# Side-chain replacements in a nanobody against a muconolactone isomerase domain

The target is a muconolactone isomerase domain-containing protein from Actinomycetota.

Target sequence: MLFFVRFDVTQPATVPNADLVETWKREAEAAIGAIEAGAVKHLWKVAGQRVVLAVVDLPTPEDLDRALGGLPIIREMGSGVRTEAVPIYEYTTFAEDLMGGVHGP

Starting nanobody, numbered sequentially along the chain: EVQLVESGGGVVQPGGSLRLSCVASRITVGDAQMAWYRQTPGNQRDWLATIMINGYKLYADSVKGRFTVSRDNAKNTVYLQMNSLRPEDTALYYCRDHHYGYWGQGTLVTVSS

The predicted pose of the binder on its target:
């Protein structure tokens, strides 16, 4: 099951930039592991913004929540990280379902 | 400095089982994403399994249902239980921390008749 995920990182006023960078280093190591594990299919850093975009492949929404709860940046900077996730699927599957007359919106 | 020490490798027949251990020092395994990798000569290290800080587990398709990652925080140790071993599982097995990025020195597993 695929999810499109957006992470918006806001540096809390009480957190020095150096501490944010150290937390993000640990997050980057975890992300390398998740890419190698195939749980993260695509991962992009938005240039000029503290925003990360991902396509994540996990079995269920519960699995997504459990995996997100293990991320260093969410655990250490939780109040400074906003996460948005939407379930997605291949457009070609939707197109085939249209031809078969059985599809969602 | 962080040190990861793998053990439990050895020679086993096909269909056999082994349990690998990774004992950590100067890092708390319960506070780090921990992973197992393996390497054959002339190849890159292949990822096998991960245990996340919250206990969520991930497996490579090649080992799903045969290998189980776990940890014992009291012993500061990560385990890899390997069941239904095959000759293609013959490799040097590594533990890695995804907190600082250290590697262990590896433990050799040989699966042969």
């Amino acid at each position: 099951m695929l999810f499109f995920v957006r992470f918006d990182v806001t540096q809390p006023a009480t957190v020095p930039n150096a501490d944010l960078v150290e937390t993000w280093k640990r997050e980057a190591e975890a992300a390398i592991g998740a890419i190698e594990a195939g749980a993260v299919k695509h991962l992009w850093k938005v240039a000029g913004q503290r925003v990360v975009l991902a396509v994540v492949d996990l079995p269920t929404p519960e699995d997504l929540d459990r995996a997100l709860g293990g991320l260093p940046i969410i655990r250490e900077m939780g109040s400074g990280v906003r996460t948005e996730a939407v379930p997605i699927y291949e457009y070609t599957t939707f197109a085939e379902d249209l031809m078969g007359g059985v599809h969602g919106p | 400095e962080v040190q990861l020490v793998e053990s439990g490798g050895g020679v086993v027949q096909p269909g056999g089982s082994l349990r690998l251990s990774c004992v950590a020092s100067r890092i708390t395994v319960g506070d780090a994403q921990m992973a197992w990798y393996r390497q054959t000569p002339g190849n890159q290290r292949d990822w096998l399994a991960t245990i996340m800080i919250n206990g969520y587990k991930l497996y490579a398709d090649s080992v799903k249902g045969r290998f189980t990652v776990s940890r014992d925080n009291a012993k500061n140790t990560v385990y890899l239980q390997m069941n239904s071993l095959r000759p293609e599982d013959t490799a040097l097995y590594y533990c890695r921390d995804h907190h600082y990025g250290y590697w262990g020195q590896g433990t050799l597993v040989t699966v042969s008749s």

All structures and binding effects here are computed estimates, and it would take experiments to confirm them.

1. The first replacement is Ala32→Asn in the binder's CDR1, where alanine has no lasting contact with the target. The variant is predicted to bind worse than its parent, the starting design, and its placement on the target becomes uncertain. The contacts do not explain the loss, and Ala32 stays.

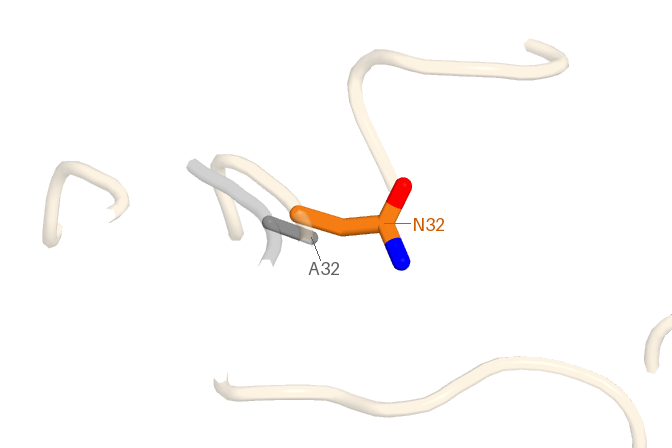
Ala32→Asn, with the old side chain in gray and the new in orange; target residues, blue in other close-ups, are too distant to be drawn. These views use one predicted model apiece and draw its polar contacts as dashes; the text counts only contacts that most of the models share.

2. Tyr56→Phe removes a hydroxyl from CDR2, where the tyrosine hydrogen-bonds to the target's Asp63 and rests against Asp63, Arg66 and Ala67. Predicted binding is essentially unchanged, so the parent is kept. Phenylalanine touches the same three residues without the hydrogen bond, which suggests that this bond adds little.

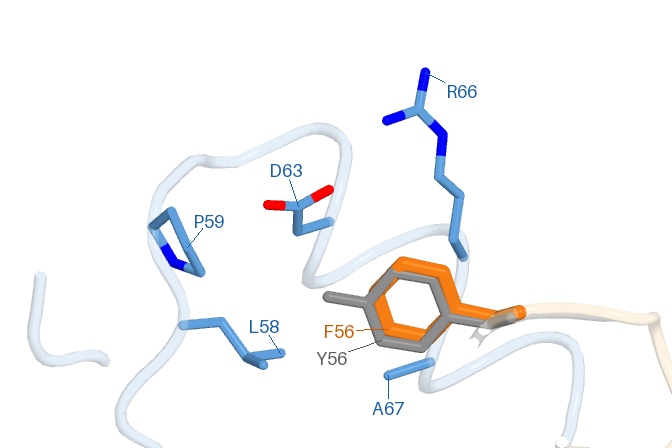
Tyr56→Phe beside target residues Asp63, Arg66 and Ala67.

3. In CDR3, Arg96→His replaces an arginine that forms a salt bridge with the target's Glu29. The result is a predicted loss. Histidine only grazes Glu29; being shorter and mostly uncharged, it is probably a poor partner for the carboxylate.

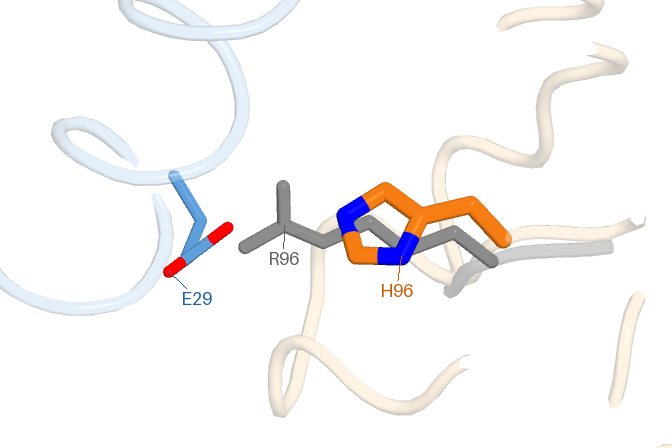
Arg96→His next to the target's Glu29.

4. Ile53→Glu puts an acid in CDR2, where isoleucine leans on the target's Arg75. This variant is predicted to bind worse. No reliable bound arrangement emerges, so the cause is unclear, but an opposite charge nearby is evidently no guarantee of a useful salt bridge.

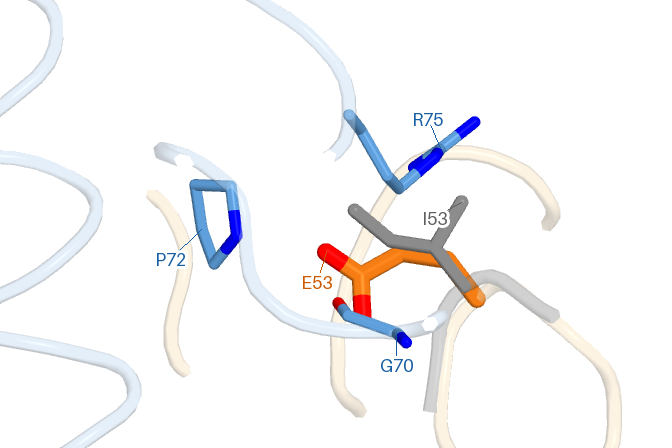
Ile53→Glu with the target's Gly70, Pro72 and Arg75.

5. Tyr56→Asn trades the binder's ring, which lies along target residues Asp63, Arg66 and Ala67, for a small amide. Predicted binding holds about level, and the parent stays. Asn56 makes no stable contact, and the binder's Met52 and Ile53 lose their packing, while its Tyr100 now meets the target's Arg26. That new contact may offset the losses; either way, the ring appears dispensable here.

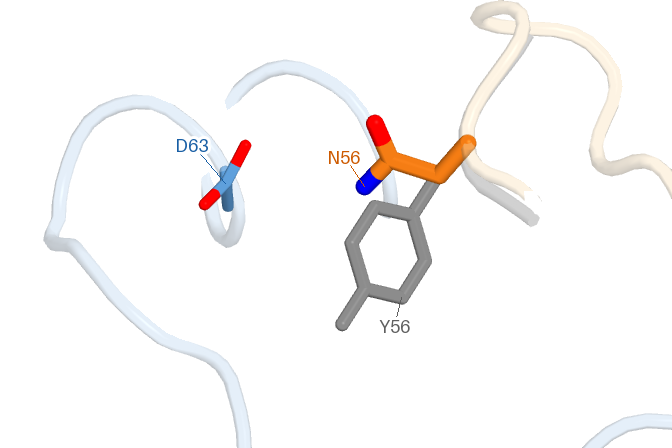
Tyr56→Asn near the target's Asp63, with the old binder superimposed on the new pose.

6. His98→Lys changes a CDR3 residue that hydrogen-bonds to both the backbone and the side chain of the target's Glu29 and also touches its Gly33. A large predicted loss follows, with no dependable model of the complex. Lysine's charge could suit a glutamate, but its flexible chain probably cannot reproduce two bonds made from one compact ring.

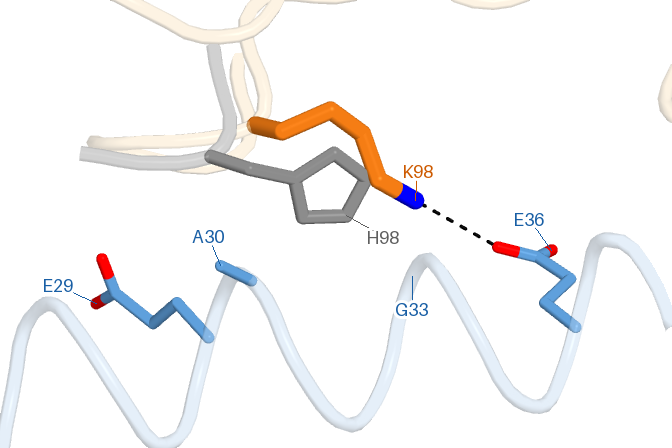
His98→Lys among target residues Glu29, Ala30, Gly33 and Glu36.

7. Arg96→Phe puts an aromatic ring in place of the binder's salt-bridge partner for target Glu29. The variant is predicted to bind far worse, and how it would sit on the target is uncertain. Phenylalanine offers neither charge nor a hydrogen-bond donor. Together with the histidine result, this suggests that the position needs arginine's reach and positive charge.

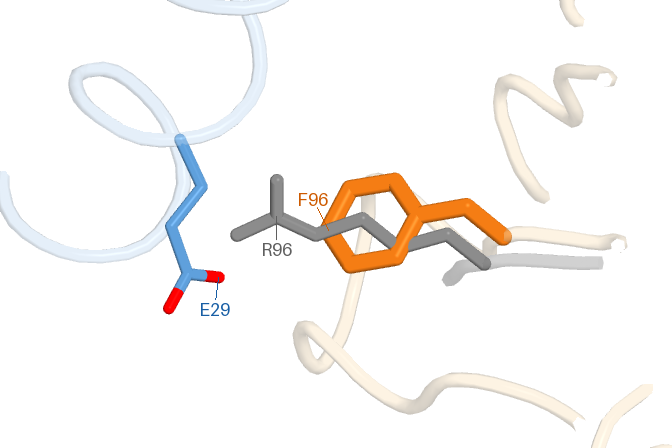
Arg96→Phe next to the target's Glu29.

8. Gln33→Arg lengthens a CDR1 side chain that touches the target's Ala30 and hydrogen-bonds to its backbone. The predicted loss is large. The variant cannot be placed with confidence, but a plausible reason is that a bulky, charged group fits badly against a stretch of helix rich in alanine and glycine.

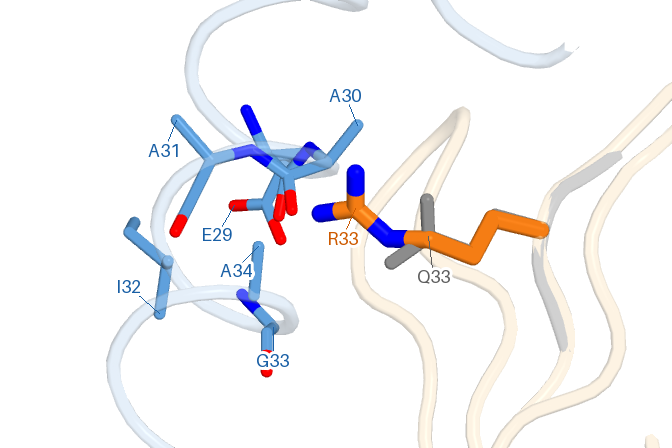
Gln33→Arg, overlaid on the parent's pose, along target residues Glu29 to Ala34.

9. Gln33→Tyr replaces the same binder glutamine, with its backbone hydrogen bond to target Ala30, by an aromatic residue. It is predicted to bind worse. Tyrosine contacts the target's Ala30 and Gly70 but lacks the hydrogen bond, and its rigid ring may not fit well enough to make up the difference.

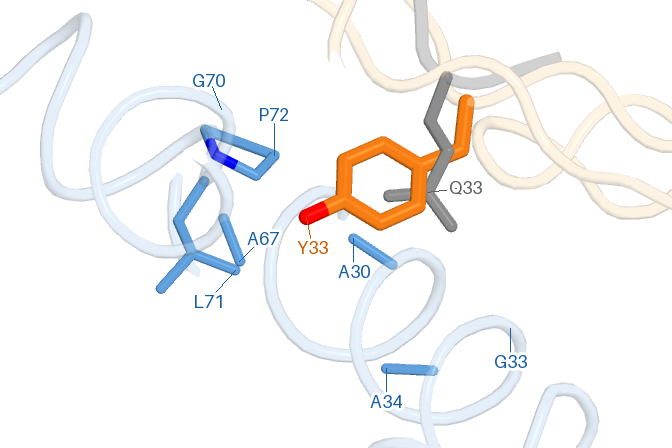
Gln33→Tyr with target residues including Ala30, Ala34 and Gly70.

10. Ile53→Val trims one carbon from the binder side chain resting on the target's Arg75. There is no appreciable predicted change, and Ile53 is retained. Valine still reaches Arg75, so a smaller branched hydrophobe seems to do the same job, where glutamate did not.

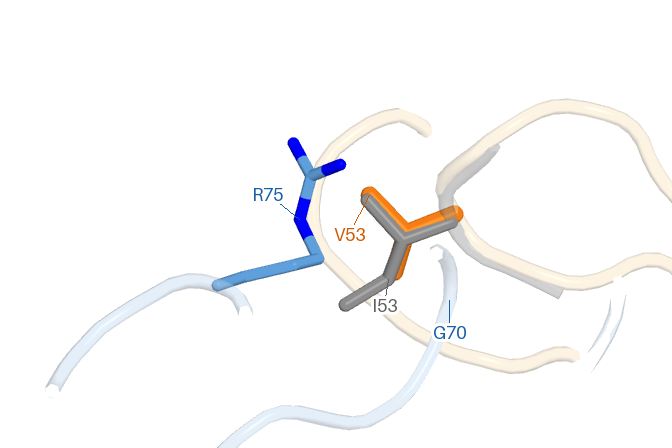
Ile53→Val beside the target's Gly70 and Arg75.

11. Gly101→Asp adds a side chain at a CDR3 position that only brushes the target's Glu29. This brings a predicted loss and leaves the binding geometry unresolved. Repulsion between the two acids could be responsible, or the loop may need glycine's backbone freedom.

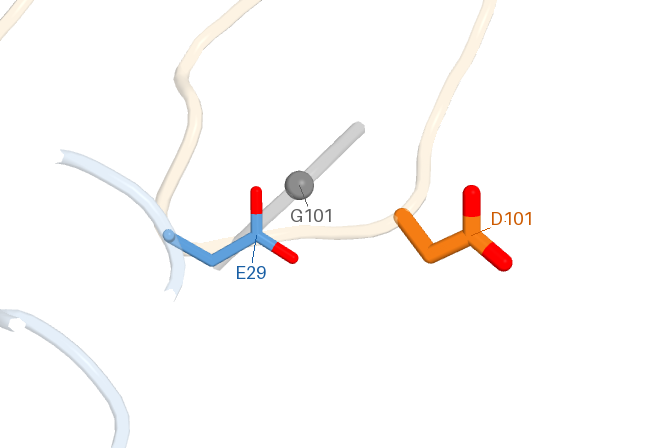
Gly101→Asp, overlaid on the parent's pose, near the target's Glu29.

12. Gln33→Met swaps the binder amide bonded to the backbone of target Ala30 for a nonpolar chain of similar length. The variant is predicted to bind better and becomes the parent. Met33 lies against the target's Gly33 and Ala34. Elsewhere, binder Asp31 gains a salt bridge to target Arg75, and binder Thr50 meets target Ala37. The binder's Ile53 shifts from Arg75 to the target's Gly70, while binder Met52 loses its packing. Flexible and uncharged, methionine probably settles onto this small-residue surface more easily than arginine or tyrosine.

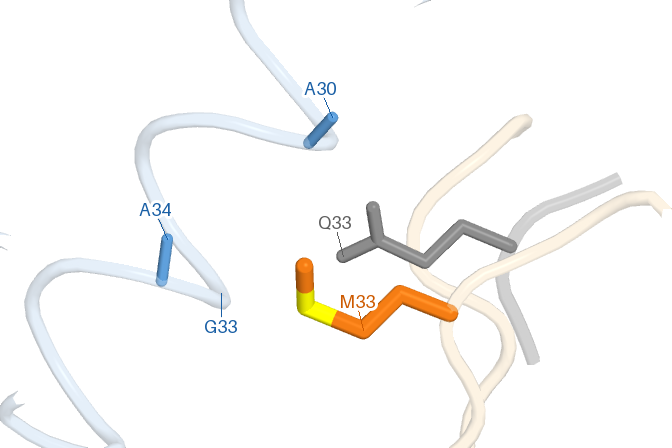
Gln33→Met with the target's Ala30, Gly33 and Ala34.

13. Asp97→Ser removes a CDR3 acid that has only marginal contact with the target's Glu29. The outcome is a large predicted loss, with no trustworthy bound structure. Direct contacts do not account for it, though the aspartate might help shape the loop between the binder's Arg96 and His98.

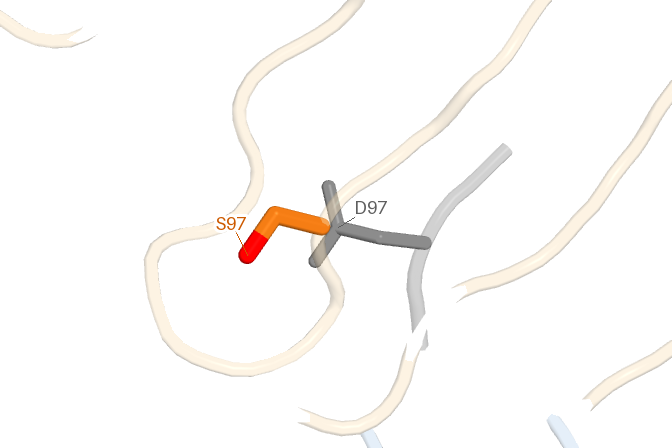
Asp97→Ser, with no target residue near enough to be drawn.

14. His99→Tyr enlarges a CDR3 ring that, in this parent, touches the target's Arg26 and Pro72. The replacement gives a predicted gain and is carried forward with Met33. Tyrosine keeps both contacts and adds hydrogen bonds to the target's Arg26 and Glu76, while binder Met33 now also reaches target Ala30. The likely benefit is that one side chain supplies both a packing surface and polar links to two target residues.

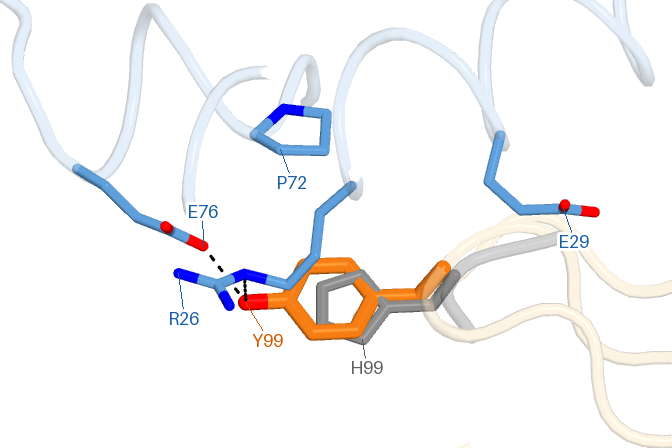
His99→Tyr among target residues Arg26, Glu29, Pro72 and Glu76.

15. Tyr99→Arg places a positive charge where the binder's tyrosine engages target Arg26, Pro72 and Glu76. The variant is predicted to bind much worse. Arg99 keeps only the contact with Arg26, bringing like charges together. The binder's Asp31 and Thr50 lose their target contacts, although its Met52, Ile53 and Asn54 regain earlier ones. Repulsion probably adds to the cost of losing the ring and its hydrogen bonds.

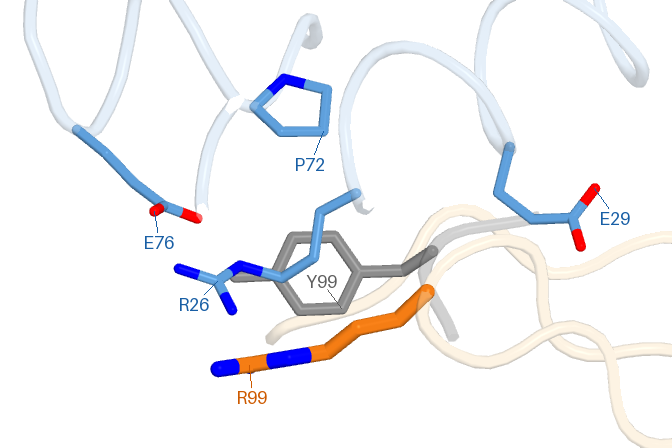
Tyr99→Arg with the target's Arg26, Glu29, Pro72 and Glu76.

16. Tyr99→Ser keeps a hydroxyl but removes the binder ring that spans target Arg26 and Pro72 and carries a bond to Glu76. This too is a large predicted loss. Serine touches only Arg26 and makes neither hydrogen bond. The same three CDR2 contacts return, while the binder's Asp31, Tyr37 and Thr50 each lose one. Since a neutral residue also fares so badly, tyrosine's ring and reach appear to matter in their own right.

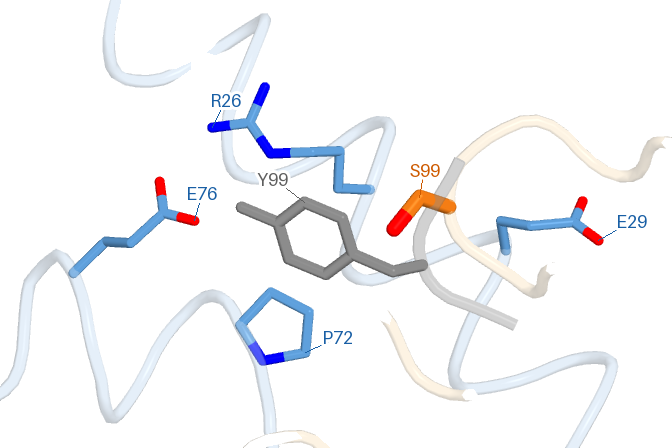
Tyr99→Ser with the target's Arg26, Glu29, Pro72 and Glu76.

17. Asn54→Trp introduces a large ring in CDR2, where the parent's asparagine touches only the target's Arg66. The variant is predicted to bind better and is kept. Tryptophan spreads across the target's Leu58, Asp63, Arg66 and Ala67 and hydrogen-bonds to Asp63. The indole's broad face and NH donor seem to suit this mixed polar and nonpolar patch, outweighing the loss of the salt bridge between binder Asp31 and target Arg75.

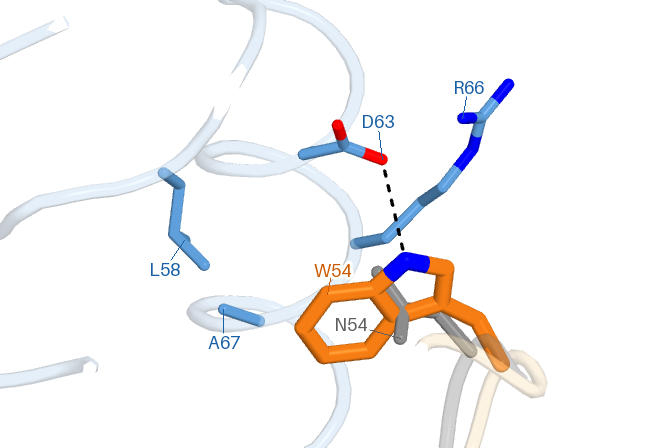
Asn54→Trp beside target residues Leu58, Asp63, Arg66 and Ala67.

The best design overall combines Gln33→Met, His99→Tyr and Asn54→Trp. It is predicted to bind far better than the starting nanobody, and its interface is modelled with confidence.

Final sequence: EVQLVESGGGVVQPGGSLRLSCVASRITVGDAMMAWYRQTPGNQRDWLATIMIWGYKLYADSVKGRFTVSRDNAKNTVYLQMNSLRPEDTALYYCRDHYYGYWGQGTLVTVSS

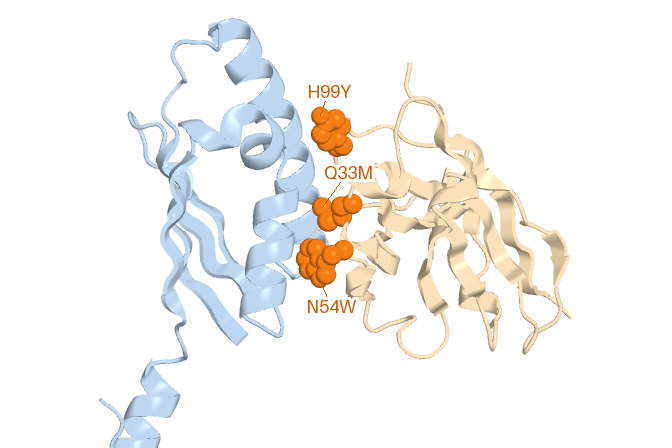
The final complex, with the target in pale blue, the binder in pale orange and the side chains that differ from the start as orange spheres.

Against this target, the predictions favor a CDR3 that holds target Glu29 with a salt bridge from Arg96 and hydrogen bonds from His98, next to a Tyr99 that reaches target Arg26, Pro72 and Glu76. They also favor a flexible nonpolar side chain at binder position 33, over the target's Ala30, Gly33 and Ala34, and a large aromatic with a donor at binder position 54, near target Asp63. The framework's Tyr37 and Trp47 contact target Glu36 in both the starting and final designs, but neither is tested by replacement.

There seems to be some freedom at binder position 56, and for valine at 53, at least in the starting design. The predictions argue against arginine or tyrosine at binder position 33, acids at 53 or 101, lysine at 98, a small or positive residue at 99, and giving up the charge at 96. They also favor keeping the binder's Ala32 and Asp97, even though these have little or no contact with the target.